A minibinder against glycine cleavage system H protein

The starting design was a 70-residue minibinder that laid two helices and a C-terminal loop against its target, the glycine cleavage system H protein from Sphingomonadales. All structures and binding outcomes here were computed, and none was measured.

Target sequence: MTRYFTKDHEWIAVEGSEATVGITHYAQSQLGDITFVEVPAIHATVGKGDSASVVDSVKAASDVYAPVSGTVTAVNAALEDQPELVNSEAEGEGWLWKMTLSDPAELAGLMDEAAYQTFVAEL

Starting binder: RIWEFEDGDRRISIEPLDDEGSYHIIIDGVERYITAYESKNLSKSDRKFFHRNLRKVRREEGPYKDLRNQ

Predicted complex (target, then binder):
């Protein structure tokens, strides 16, 4: 399993041709308490950079952009009743959707963990 | 200020009560005083309707925060 990050504070964990997407701990800390998550439709096709999900907090709303292109295969049903998992488990059980990758070469443009930590430290 | 939205036969009014996420809302004639945190006590349909329209209120009234703009 390899994890990548975007400048918009999404993470994507890749295992083979399947991936899991969420927002980072930094992102949830900036948003505050999450109150509602709108997940994509299962089987939806998304392009890299498309808004696939929206996360609402007590004070803000944020689009969550697809880090890569592909097809949505699963969504985190627990977030319907427990949106706070995005705060407490942002990079774990607070994942937003799972997807297949239509163009794995798109991963080359993303940051690895070390690059992302350097990026966040400079904010 | 009170914002009002319609979507087909559905209606919502949203009145922010403070800067901390408290609202007076009316959905299809049913009045509630809630926080955005308490919206999980609404039906699934009402919750989605509330949050989608609350995003419009937030865009018009105050700073819209998007992770891409940080």
């Amino acid at each position: 399993m390899t994890r990548y990050f975007t400048k918009d504070h999404e993470w994507i964990a890749v295992e083979g041709s399947e991936a899991t997407v969420g927002i980072t701990h930094y992102a949830q800390s900036q948003l505050g308490d999450i109150t509602f998550v709108e997940v994509p439709a299962i089987h939806a096709t998304v392009g890299k950079g498309d808004s696939a999900s929206v996360v609402d907090s007590v004070k803000a709303a944020s689009d969550v952009y697809a880090p890569v292109s592909g097809t949505v295969t699963a969504v985190n049903a627990a977030l319907e009743d427990q949106p706070e998992l995005v705060n407490s488990e942002a990079e774990g059980e607070g994942w937003l959707w799972k997807m297949t990758l239509s163009d794995p070469a798109e991963l080359a443009g993303l940051m690895d963990e070390a690059a992302y930590q350097t990026f966040v430290a400079e904010l | 200020r009170i914002w009002e939205f319609e979507d087909g036969d559905r209606r919502i009014s949203i009145e922010p009560l403070d800067d901390e996420g408290s609202y007076h809302i009316i959905i299809d004639g049913v009045e509630r005083y809630i926080t955005a945190y308490e919206s999980k006590n609404l039906s699934k349909s009402d919750r989605k309707f509330f949050h989608r329209n609350l995003r419009k209120v937030r865009r018009e009234e105050g700073p819209y925060k998007d992770l891409r703009n940080q």

The binder's first helix rested on target Thr35 and Val58. Its second covered target Phe36 and directed basic side chains at target Glu38, Asp56 and Glu80, while the loop reached target Asp8, Ala27 and Leu31. Each step below mutated the running best, and residues belong to the binder unless marked as the target's.

1. The first mutation was His51 to Tyr, at a second-helix position that lay against target Phe36. Predicted affinity was much higher, and this became the running best. The tyrosine kept that contact, leaned on target Asp56 and hydrogen-bonded to target Thr35. Its longer, hydroxyl-tipped side chain probably reached a partner that histidine could not.

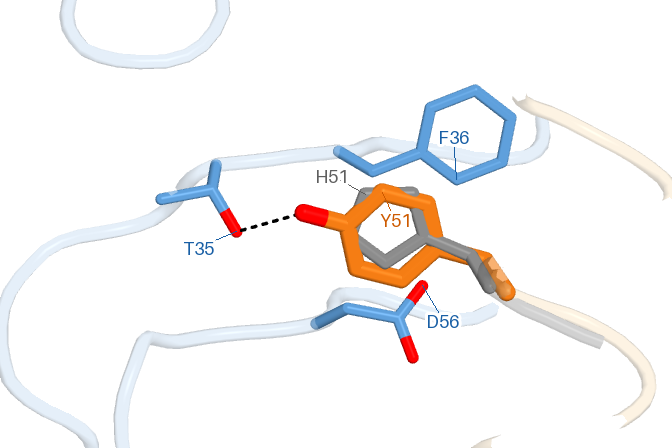
His51 to Tyr, with the old side chain gray, the new one orange, and target Thr35, Phe36 and Asp56 blue. Each close-up shows one of several predicted models, with close polar atoms joined by dashes; some don't hold up in repeat predictions, and the text doesn't count them.

2. Tyr37 to Leu came with Tyr51 to Phe. The tyrosines had hydrogen-bonded to target Asp33 and Thr35, respectively. The pair gave much lower predicted affinity and was dropped. Both replacements still touched the target, but neither could make the hydrogen bond, and either loss may have mattered.

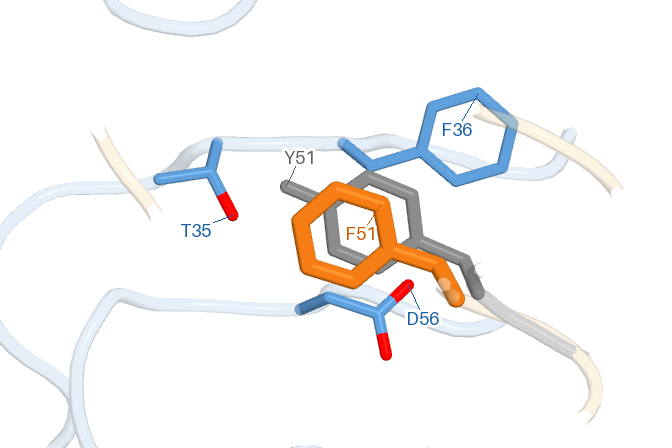
Tyr51 to Phe beside target Thr35, Phe36 and Asp56.

3. This step combined Tyr51 to Phe with Arg68 to Met. Tyr51 had bonded to target Thr35, and Arg68, in the loop, had formed a salt bridge with target Asp8. Predicted affinity fell sharply, so neither was kept. Both interactions disappeared, and Met68 settled against target Ala27, Leu31 and Ser62, perhaps because an uncharged chain suited that patch.

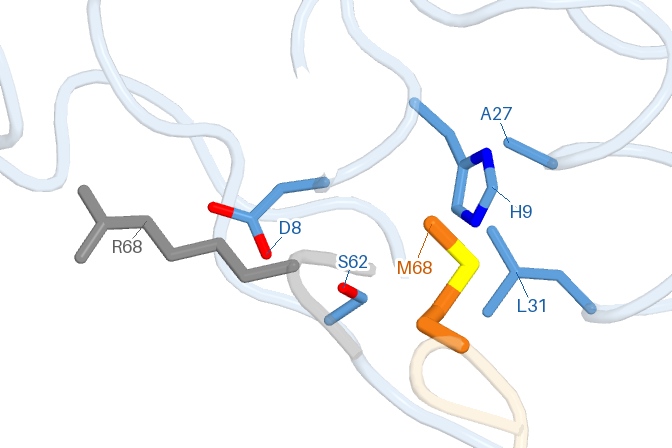
Arg68 to Met near target Asp8, His9, Ala27, Leu31 and Ser62, with the old binder laid onto the new pose.

4. Arg59 to Met changed a second-helix residue that only grazed target Asp63. Predicted affinity was about the same, and the running best stood. Methionine found no lasting contact, suggesting that this position contributed little at that stage.

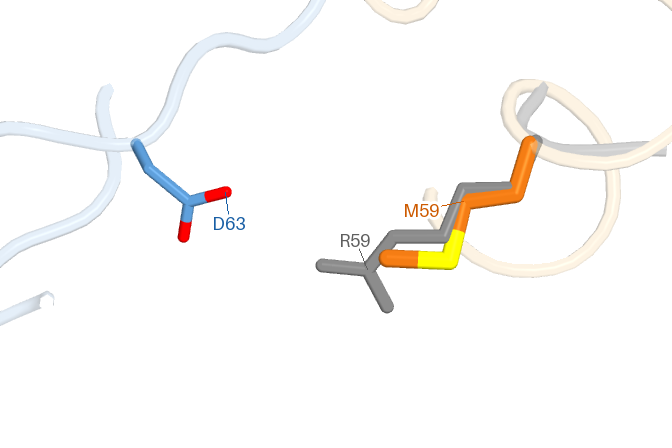
Arg59 to Met with target Asp63.

5. Arg47 to Asp and Arg55 to His came together in the second helix. Arg47 had touched target Phe36 and bonded to the backbone of target Glu80, while Arg55 had salt-bridged target Glu38 and Asp56. The variant was dropped with far lower predicted affinity. It could not be placed reliably on the target, but removing two positive charges and adding a negative one plausibly suited this acidic surface poorly.

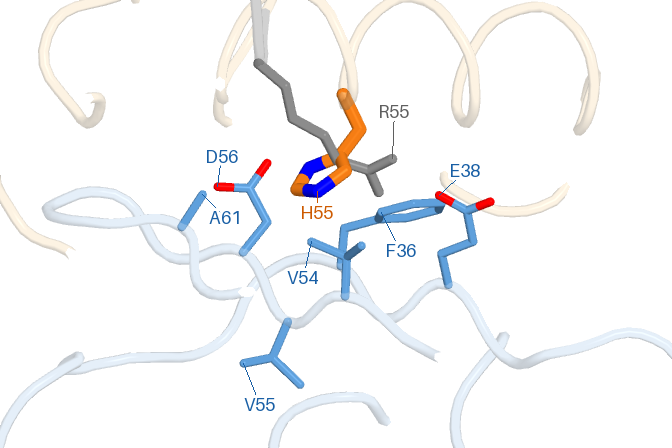
Arg55 to His with target Phe36, Glu38, Val54, Val55, Asp56 and Ala61.

6. Tyr51 to Phe was made alone, at the residue hydrogen-bonded to target Thr35. Predicted affinity was much lower, and tyrosine stayed. The new ring still lay against target Thr35, Phe36 and Asp56, which pointed to the missing hydroxyl as the cause. This mutation could by itself have explained the losses in steps 2 and 3.

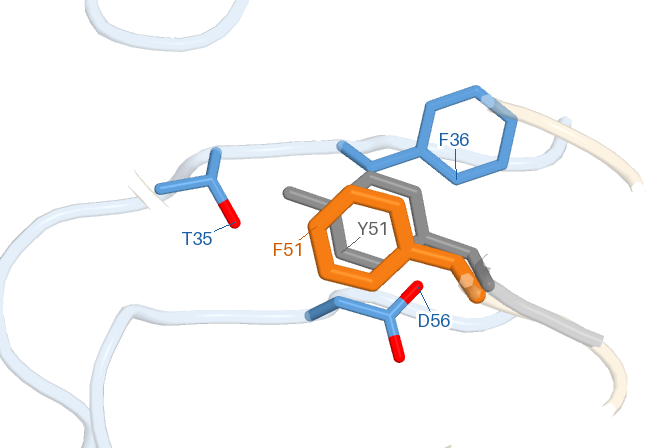
Tyr51 to Phe among target Thr35, Phe36 and Asp56.

7. Glu20 to Leu altered a loop residue that brushed target Val58. Predicted affinity hardly moved, and the mutation was not kept. Leucine made no stable contact, so the position was probably too peripheral to matter.

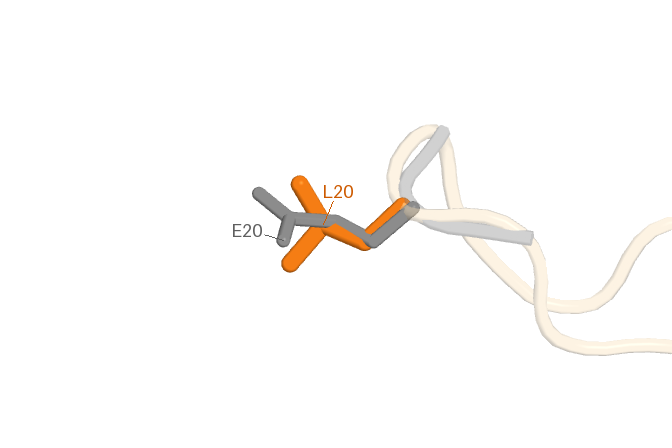
Glu20 to Leu, with no target residue close enough to draw.

8. Ser39 to Asn accompanied Arg68 to Lys. Ser39, in the first helix, had skimmed target Thr35, whereas Arg68 had engaged target Asp8, Gly49 and Tyr65. Much lower predicted affinity left the running best unchanged. Asn39 remained marginal, and Lys68 moved its salt bridge to target Glu10, leaving target Gly49 and Tyr65. Arginine's broad, flat end may have mattered beyond its charge, although the mutations were not separated.

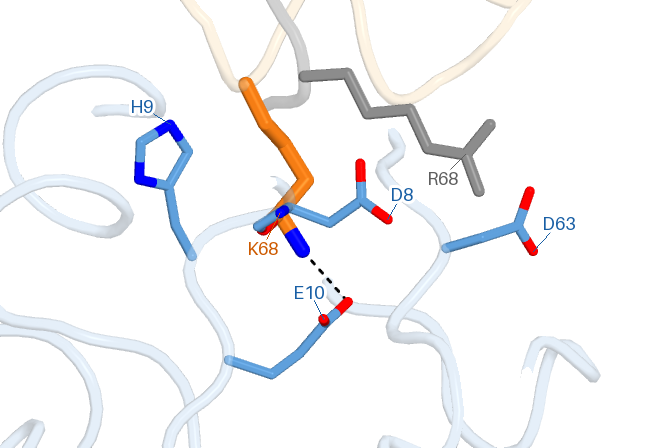
Arg68 to Lys near target Asp8, His9, Glu10 and Asp63, with the old binder laid onto the new pose.

9. Gly21 to Leu was paired with Arg58 to Asn. The loop glycine had scarcely met target Val58, while Arg58, in the second helix, had hydrogen-bonded to the backbone of target Ser57, Val58 and Ala60. Predicted affinity dropped steeply, and both were discarded. Neither new residue held a contact, and asparagine was probably too short to reach those backbone groups.

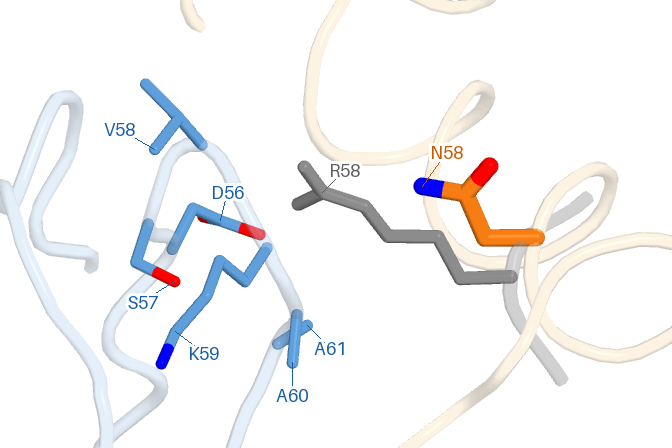
Arg58 to Asn with target Asp56 through Ala61.

10. Tyr51 to Val and Arg59 to Tyr replaced, respectively, the ring on target Thr35, Phe36 and Asp56 and a glancing contact with target Asp63. Predicted affinity came out far lower, so neither was retained. No dependable binding arrangement emerged. Valine lacked both ring and hydroxyl, a likely cause, though Tyr59 may have contributed.

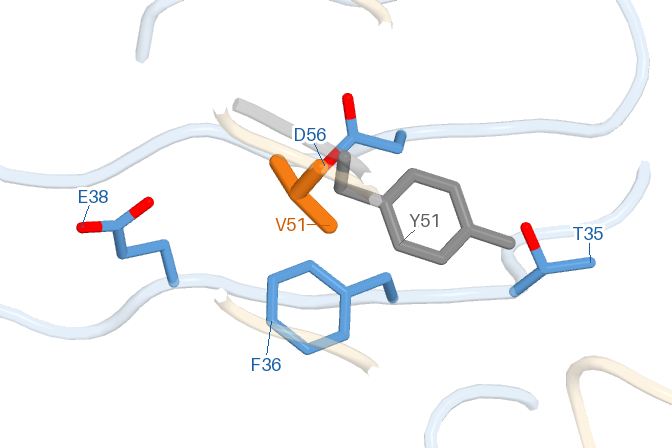
Tyr51 to Val near target Thr35, Phe36, Glu38 and Asp56, with the variant laid onto the earlier design's pose.

11. Tyr51 to Phe was combined with Arg58 to His. The old residues had bonded to target Thr35 and to the backbone around target Val58, respectively. This variant had much lower predicted affinity and was set aside. Phe51 made no hydrogen bond and His58 only brushed the target loop. Given step 6, the histidine's own cost could not be judged.

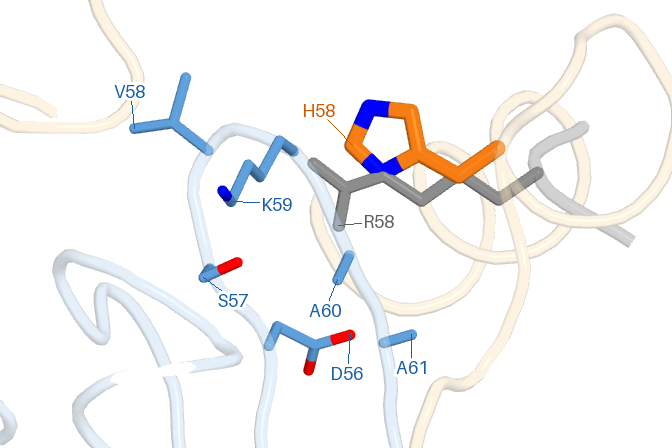
Arg58 to His with target Asp56 through Ala61.

12. Ala36 to Leu came with Leu67 to Phe. Ala36, in the first helix, had rested on target Thr35 and Val58, and Leu67, in the loop, on target Ala27 and Leu31. Predicted affinity was higher, and both entered the running best. Leu36 kept the same partners, while Phe67 added target Asp8, His9 and Gln30. Larger hydrophobic side chains probably filled the interface better, though neither was tested alone.

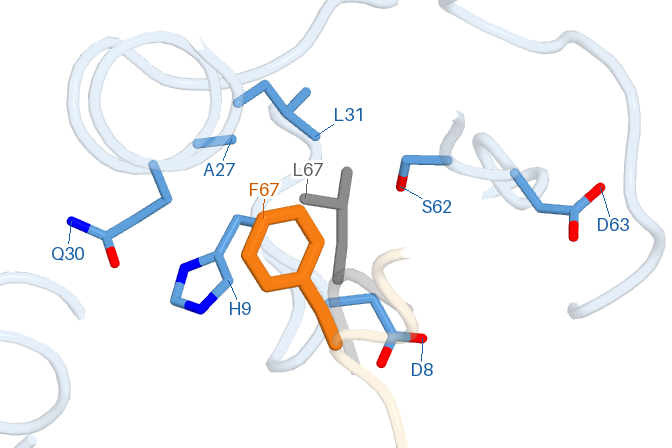
Leu67 to Phe among target Asp8, His9, Ala27, Gln30, Leu31, Ser62 and Asp63.

13. Pro63 to Gln and Lys65 to Ile both changed the loop. Pro63 had touched target Ala60, and Lys65 had lain on target Leu31 while its backbone bonded to target Ala61 and Ser62. The pair raised predicted affinity and was carried forward. Gln63 made a backbone-to-backbone hydrogen bond with target Ala61, and Ile65 kept the lysine's contacts and added target Ala60. The gain may have come from a backbone NH, which proline lacks, from isoleucine's preference for extended strands, or from both.

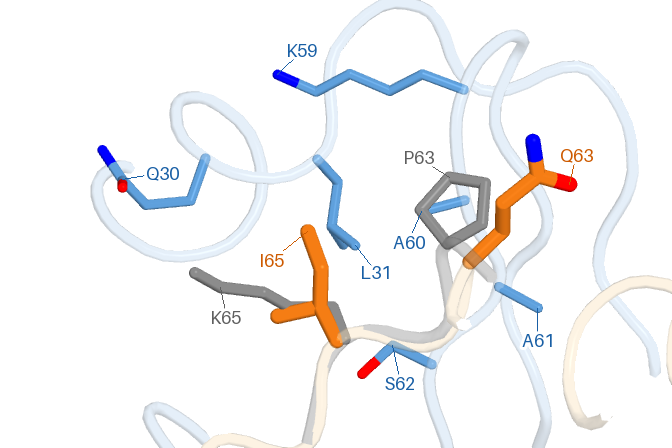
Pro63 to Gln and Lys65 to Ile with target Gln30, Leu31 and Lys59 through Ser62.

14. Tyr64 to Met replaced a loop ring lying on target Ala61 and Ser62. Predicted affinity was essentially unchanged, and tyrosine stayed. Methionine touched only target Ala61, suggesting that the ring was dispensable.

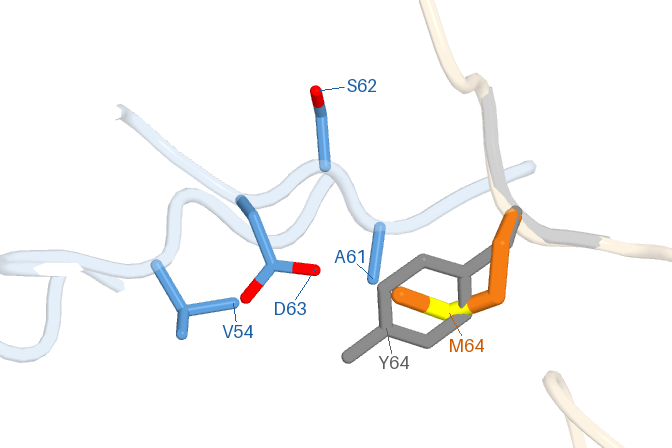
Tyr64 to Met near target Val54, Ala61, Ser62 and Asp63.

15. Tyr64 to Ser put a small polar residue in place of the same ring on target Ala61 and Ser62. With predicted affinity about level, the running best held. Serine hardly reached target Ala61, so side-chain packing here apparently added little.

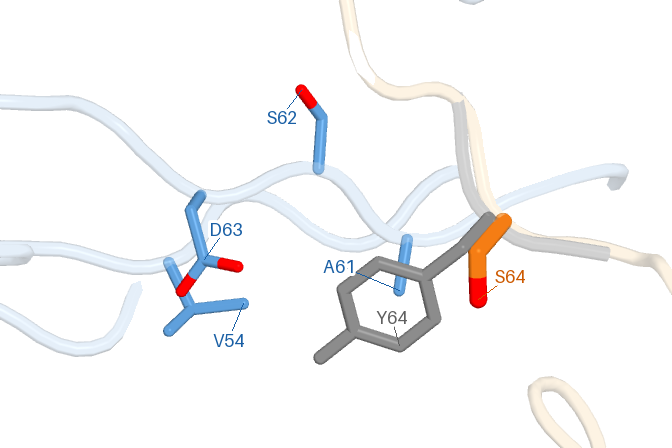
Tyr64 to Ser near target Val54, Ala61, Ser62 and Asp63.

16. Lys40 to Glu was joined by Phe67 to Pro. Lys40, in the first helix, had grazed target Asp81 and Glu84, and Phe67 had covered target Asp8, His9, Ala27 and Gln30. Predicted affinity was far lower, and the pair was dropped. Glu40 held no contact, and Pro67 touched only target Asp8 and Tyr65. Lost packing, a constrained backbone and repulsion between acids were all plausible causes.

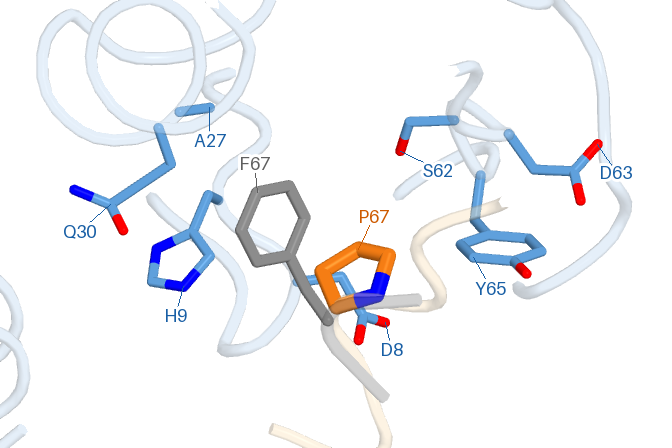
Phe67 to Pro with target Asp8, His9, Ala27, Gln30, Ser62, Asp63 and Tyr65.

17. Lys48 to Met changed a second-helix residue in light contact with target Phe36 and Glu38. Predicted affinity stayed much the same, so the mutation was not adopted. Methionine settled onto both residues, but Arg47, Tyr51 and Arg52 each lost a contact, possibly cancelling the benefit.

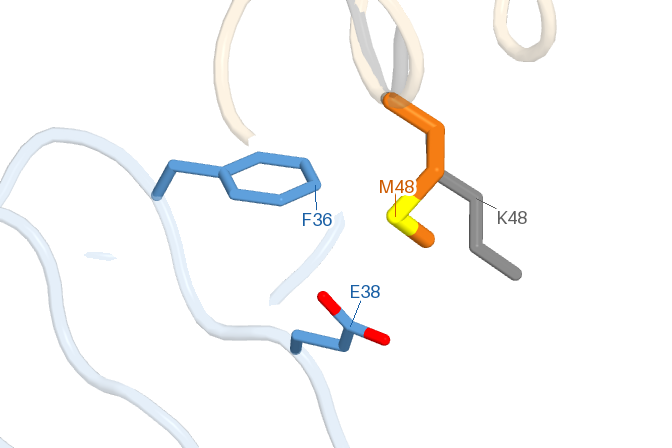
Lys48 to Met beside target Phe36 and Glu38.

The best design overall came from step 13 and carried Ala36 to Leu, His51 to Tyr, Pro63 to Gln, Lys65 to Ile and Leu67 to Phe. Its predicted affinity was much higher than the starting design's, and its interface was modelled with confidence.

Final binder: RIWEFEDGDRRISIEPLDDEGSYHIIIDGVERYITLYESKNLSKSDRKFFYRNLRKVRREEGQYIDFRNQ

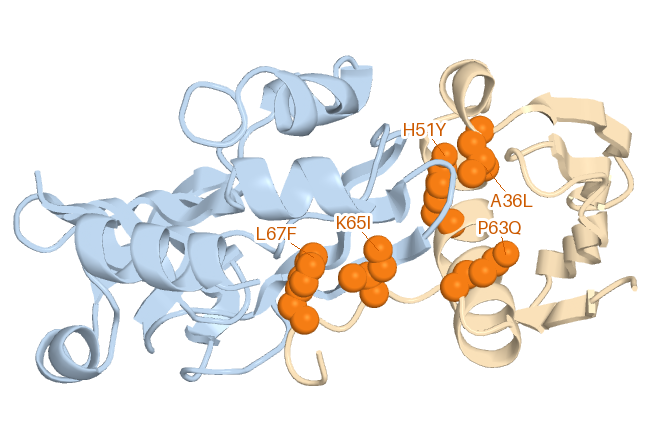
The final complex, with the target pale blue, the binder pale orange and side chains that differ from the start as orange spheres.

Against this target, the predictions most clearly favored tyrosine at binder position 51, with its ring on target Phe36 and its hydroxyl available to target Thr35. Paired mutations gave less direct support for Tyr37 beside target Asp33 and for arginines at four positions: 47 and 55 facing the acidic surface, 58 reaching the target backbone, and 68 meeting target Asp8. The predictions also favored, again in pairs, larger hydrophobic residues at 36 and 67, and Gln63 with Ile65 along the target strand at Ala61.

Positions 20, 48, 59 and 64 tolerated the single mutations tried, without gain. The changes to avoid were removing the hydroxyl at 51 and, with less certainty, replacing Tyr37, shortening those four arginines, or combining an acid at 40 with proline at 67.